Mutating a nanobody against a methionine transporter subunit

The target is the ATP-binding subunit of the DL-methionine transporter from Gammaproteobacteria: MDLSIPEDYQVRLQPTRVAGSYPLVRLEFTGATVDAPLMTQIARKYNIDVSILSSDLDYAGGVKFGMMVAEIFGNADDDEAAIRYLRENNVKVEVLGYVL

The starting nanobody, numbered sequentially along its chain, is: QVQLVETGGGLVQPGGSLKLSCAASGSISSFFRMGWYRQAPGKQRELVATMNNDGTIYSEDSVKGRFTISRDNAKNTVYLQMNSLKPEDTAVYYCNAVRRGIYYESYWGQGTQVTVSS

All structures and binding effects described here are computed predictions, not laboratory measurements.

Problem: What happens when the binder takes R33→E in CDR1 together with T50→V, I57→V and Y58→A in CDR2?

Solution: The mutant is predicted to bind worse than the start. Originally, binder R33 hydrogen-bonds to the backbone of target G20 and L100. Binder T50 also touches L100, while Y58 rests on target V18 and A19, and I57 grazes A19. The mutant cannot be placed reliably, and none of its four mutations can be blamed alone.

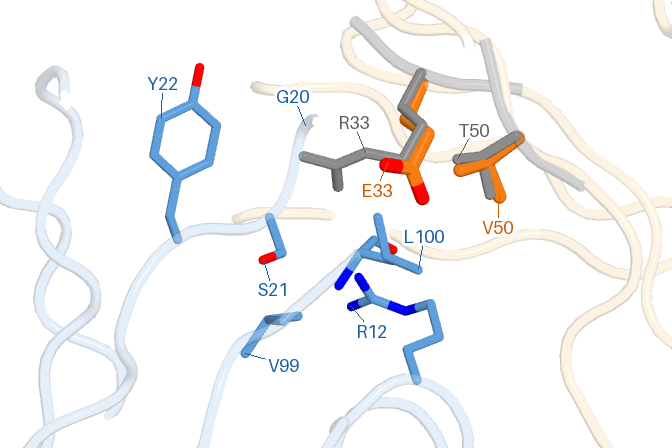
R33→E and T50→V overlaid on the earlier pose, with old side chains gray, new ones orange and target residues, including R12, G20 and L100, blue. Only one of the repeated predictions is pictured each time, with dashes for its possible hydrogen bonds; the text follows the consensus of the predictions, so the two can differ.

Problem: Binder R33 lies near another positive charge, target R12. What does R33→V do alone?

Solution: It scores below the start, with no dependable pose. Valine removes the like charge, but its side chain cannot hydrogen-bond to the target backbone. Arginine's bonds and reach probably outweigh the repulsion.

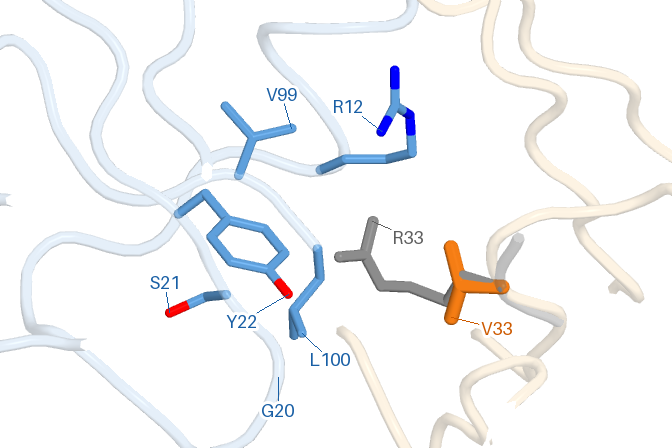
R33→V overlaid on the earlier pose, near target R12, G20 and L100.

Problem: How does S106→E in the binder's CDR3 fare?

Solution: Predicted binding is about the same, so serine stays. A hydrogen bond to target D8 is traded for a salt bridge with target R12. CDR3 gains contacts with target S51 and I52, while some packing on target R12, A19 and L100 disappears, so gains and losses may cancel.

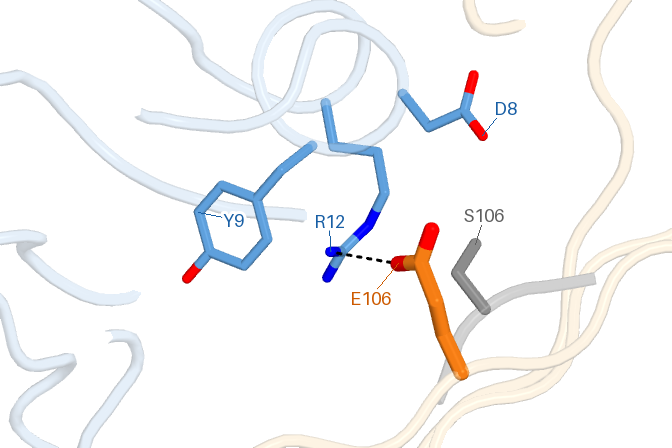
S106→E beside target D8, Y9 and R12.

Problem: Suppose the binder receives F32→R, R33→F, N96→F and Y103→R at once. What follows?

Solution: The combination is computed to be unfavorable. In the start, binder F32 leans on target Y22, N96 brushes target D8 and R12, and Y103 just reaches target S51. The mutant's placement is uncertain. Losing the hydrogen bonds of binder R33 is a plausible cause, given the valine result, but the other mutations may contribute.

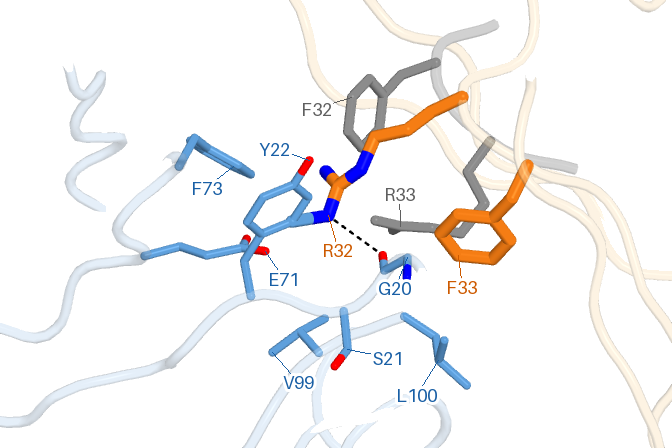
R33→F and F32→R with target G20, Y22, F73 and L100.

Problem: In CDR3, binder Y104 lies against target Y9 and F73. What is the effect of Y104→V?

Solution: This mutant is predicted to bind better and becomes the best design so far. Valine touches the same two aromatic residues, while binder T50 slips away from target L100. The contacts do not explain the gain, though they suggest that a large ring is unnecessary here.

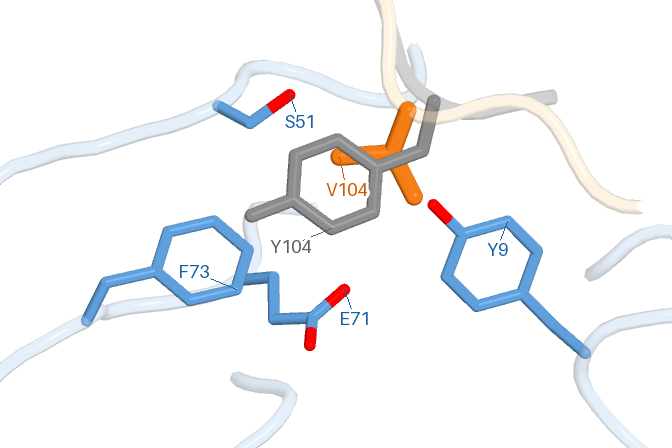
Y104→V with target Y9 and F73.

Problem: With V104 carried forward, binder T50 only skims target L100. What does T50→L bring?

Solution: It scores far below the best design so far and is dropped. No trustworthy pose emerges. Perhaps the longer side chain does not fit the way this version of the binder sits on the target.

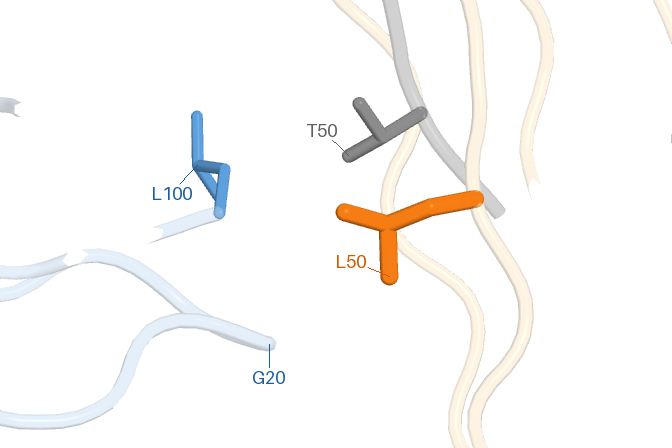
T50→L near target G20 and L100.

Problem: What if T50→L comes together with F32→N, V98→T and V104→A in the binder?

Solution: The set is computed to be favorable, and all four mutations are carried forward. The binder shifts, and its L50 now nestles against target R12 and L100. Binder A104 gives up valine's contacts with target Y9 and F73, touches target L53 and forms a backbone-to-backbone hydrogen bond with I52 in a target strand. Binder residue 98 moves from target R12 to Y9, and residue 32 leaves target Y22 and only grazes F73.

The framework also adjusts: binder Y37 gains a hydrogen bond to target R12, and binder R45 a salt bridge with target E7. Binder L47, T56 and Y58 lose their respective contacts with target L100, A19 and V18. No single mutation can take the credit, but the shift may explain why leucine is now accommodated at position 50.

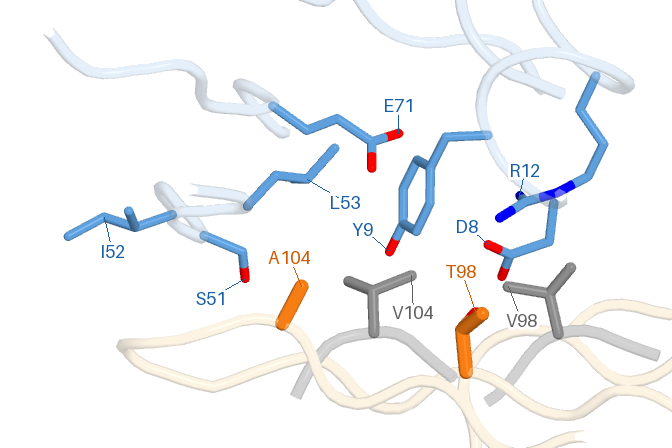
V104→A and V98→T among target Y9, R12, I52 and L53.

Problem: Binder T98 now rests on target Y9. How does T98→N compare?

Solution: The mutant scores above the best design so far and replaces it. Asparagine keeps the Y9 contact and adds hydrogen bonds to D8 and R12 on the same target helix. Its amide can both donate and accept, which likely suits a spot between an acidic and a basic residue.

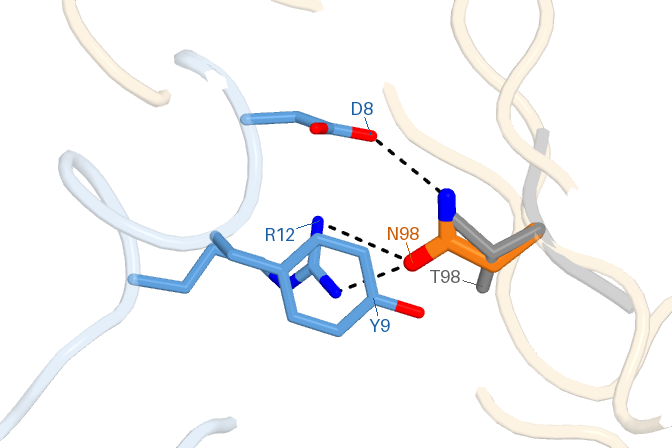
T98→N with target D8, Y9 and R12.

Problem: Binder T56 in CDR2 no longer makes steady contact with the target. What comes of T56→V?

Solution: Binding is predicted to be better, and V56 is kept. Valine has no lasting target contact either, so the interface offers no explanation. An effect on the shape of CDR2 is possible, but that is conjecture.

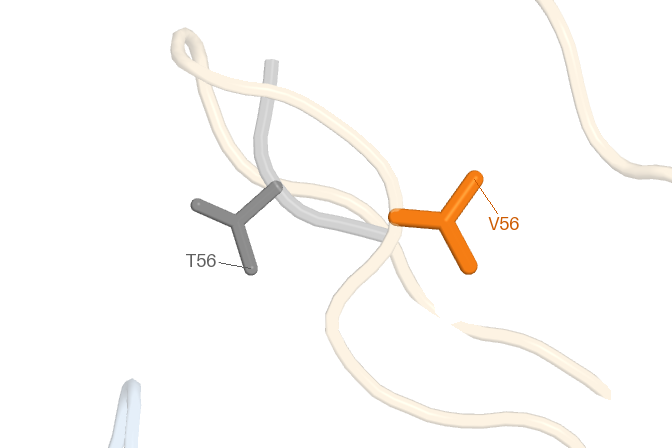
T56→V, with no target residue close enough to be drawn.

Problem: What happens when N98→D puts a negative charge on the binder beside the target helix?

Solution: The mutant is predicted to bind worse, so N98 stays. Aspartate forms a salt bridge with target R12 and both touches and hydrogen-bonds to target Y9, but the bond to target D8 is lost. A carboxylate cannot donate to D8 and may repel it, which apparently costs more than the salt bridge returns.

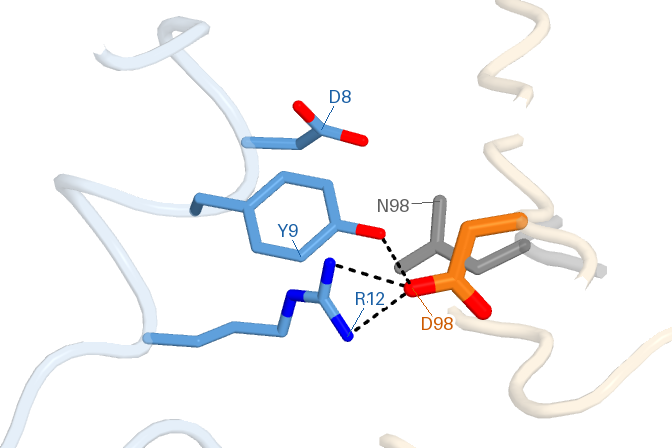
N98→D with target D8, Y9 and R12.

Problem: Binder I102 pairs its backbone with that of target I52. What does I102→E do?

Solution: The mutation is computed to be roughly neutral and is not kept. The backbone bond survives, as expected for a contact that does not use the side chain. Elsewhere, binder R33 exchanges contacts with target E71 and V99 for a bond to the G20 backbone, and CDR3 picks up contacts with target Y22 and S51, without evident net benefit.

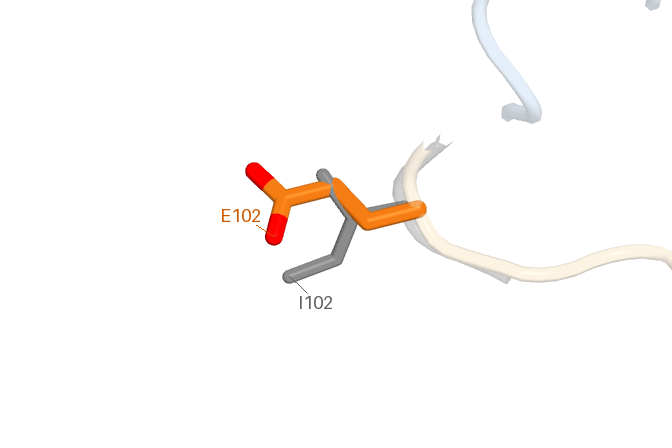
I102→E, with no target residue near enough to be shown.

Problem: Binder L50 sits against target R12 and L100. How does L50→Y fare?

Solution: It is computed to be strongly unfavorable. Tyrosine touches the same two residues, and new hydrogen bonds even join binder Y37 to the target D8 backbone and binder D54 to target Y22. These contacts do not account for the drop, although the ring may be too bulky for a comfortable fit.

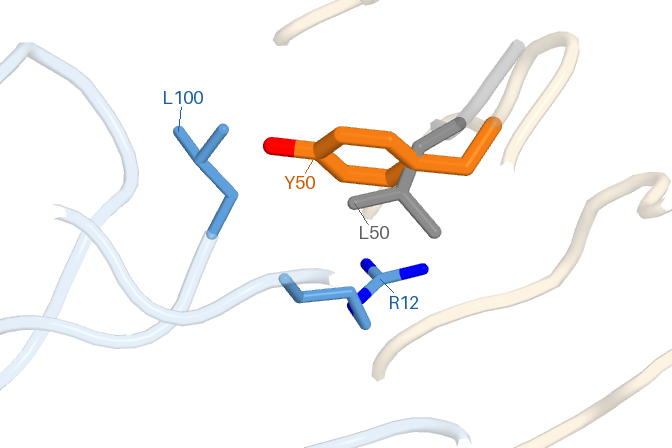
L50→Y against target R12 and L100.

Problem: What if G101→N gives the binder's CDR3 glycine a side chain?

Solution: The mutant scores about level with the best design so far, and glycine stays. The backbone at this position hydrogen-bonds to target S51 either way. Binder R33 again swaps target E71 and V99 for G20, suggesting that it has two similarly useful arrangements.

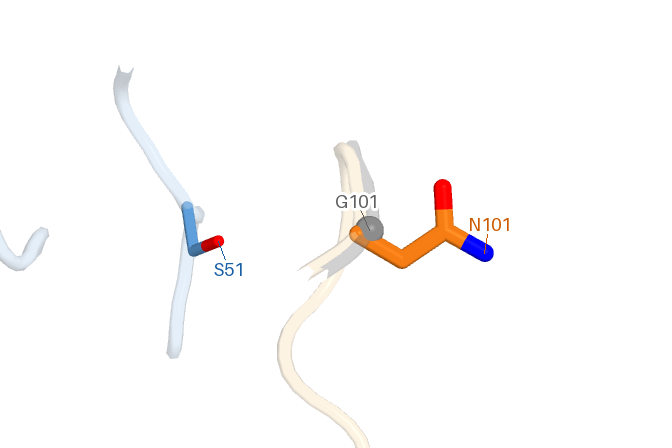
G101→N beside target S51.

Problem: Phenylalanine is tyrosine without the hydroxyl. What does L50→F do to the binder?

Solution: Predicted binding is far worse than with leucine. Like tyrosine, phenylalanine keeps the contacts with target R12 and L100 and brings the same extra hydrogen bonds elsewhere. The shared outcome points to the large, flat ring, rather than the hydroxyl, as the likely difficulty.

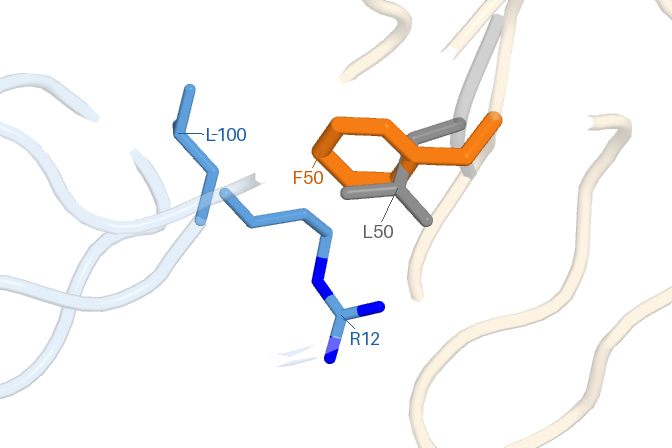
L50→F against target R12 and L100.

Problem: And what about a smaller side chain at that binder position, L50→V?

Solution: This mutant scores far below the best design so far. Valine still touches target R12 but no longer reaches target L100. Taken with the aromatic mutants, this suggests that the present pose needs leucine's particular length and shape, and that being hydrophobic is not enough.

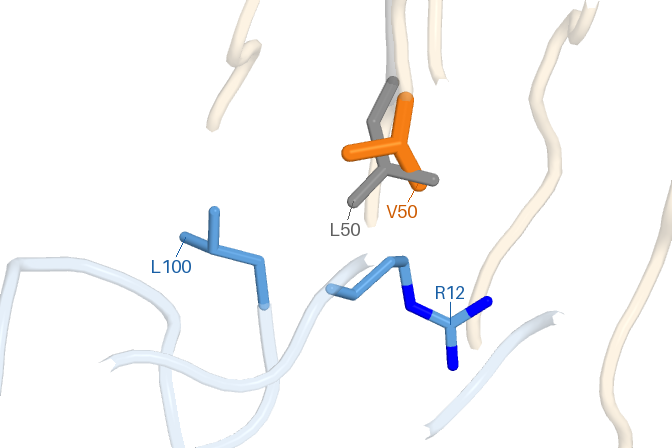
L50→V with target R12 and L100.

Problem: How does the binder respond to G101→S?

Solution: Predicted binding is essentially unchanged, and glycine is retained. Serine preserves the backbone hydrogen bond to target S51, just as asparagine does. The position seems to tolerate a modest polar side chain without profiting from it.

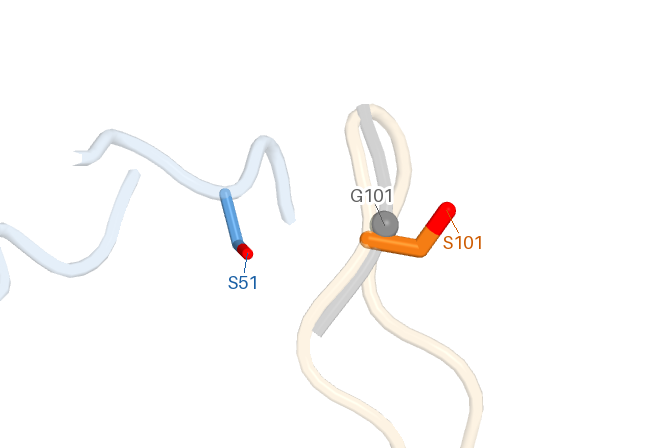
G101→S beside target S51.

Problem: Leucine resembles asparagine in shape but is nonpolar. What follows from N98→L in the binder?

Solution: The mutant is predicted to bind far worse, and its position on the target is unresolved. Leucine cannot make asparagine's hydrogen bonds to target D8 and R12, and a greasy group of this size is probably ill suited between the two charges.

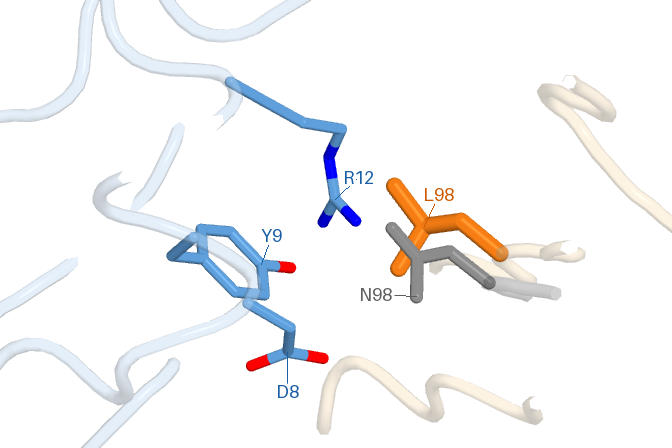
N98→L with target D8, Y9 and R12.

Problem: What does the same exchange do nearby in the binder, as N96→L?

Solution: It is computed to be highly unfavorable, and asparagine stays. Binder N96, which only brushes the target in the starting design, lies against target D8 and hydrogen-bonds to it in the best design so far. The mutant has no reliable pose, but depriving that carboxylate of a polar partner is a likely cause.

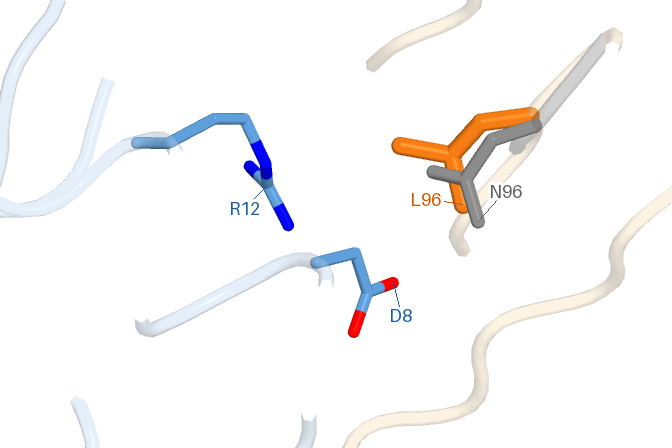
N96→L overlaid on the earlier pose, near target D8 and R12.

The best design overall is the one reached with T56→V. Relative to the start it carries F32→N, T50→L, T56→V, V98→N and Y104→A. It is predicted to bind far better, and its interface is modelled with confidence.

Its sequence is: QVQLVETGGGLVQPGGSLKLSCAASGSISSFNRMGWYRQAPGKQRELVALMNNDGVIYSEDSVKGRFTISRDNAKNTVYLQMNSLKPEDTAVYYCNANRRGIYAESYWGQGTQVTVSS

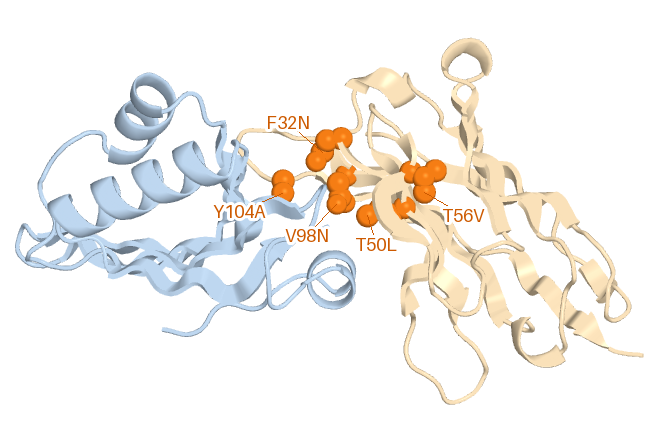
The whole final complex, with the target pale blue, the binder pale orange and the side chains that differ from the start as orange spheres.

What, then, does this target want from a binder? Along the target helix, the predictions favor polar partners: asparagine at binder position 98 to link target D8 and R12, with binder N96 and S106 also bonding to D8. Framework residues support them, with binder Y37 bonding to target R12, R45 pairing with target E7, and W108 resting on D8.

Along the target strand from S51 to L53, the predictions favor backbone hydrogen bonds from binder positions 101, 102 and 104. The side chains tried at 101 and 102 matter little, while the better designs have a small one at 104. Near the target's C-terminus, they favor binder L50, which spans target R12 and L100 in the shifted pose, and binder R33, which pairs with target E71 and bonds to the backbone of V99 and L100. Valine is also preferred at binder position 56, for no clear reason.

The changes they advise against in the binder are replacing R33, putting an aromatic ring or the shorter valine at 50, placing a negative charge at 98, and substituting leucine for the asparagine at 96 or 98.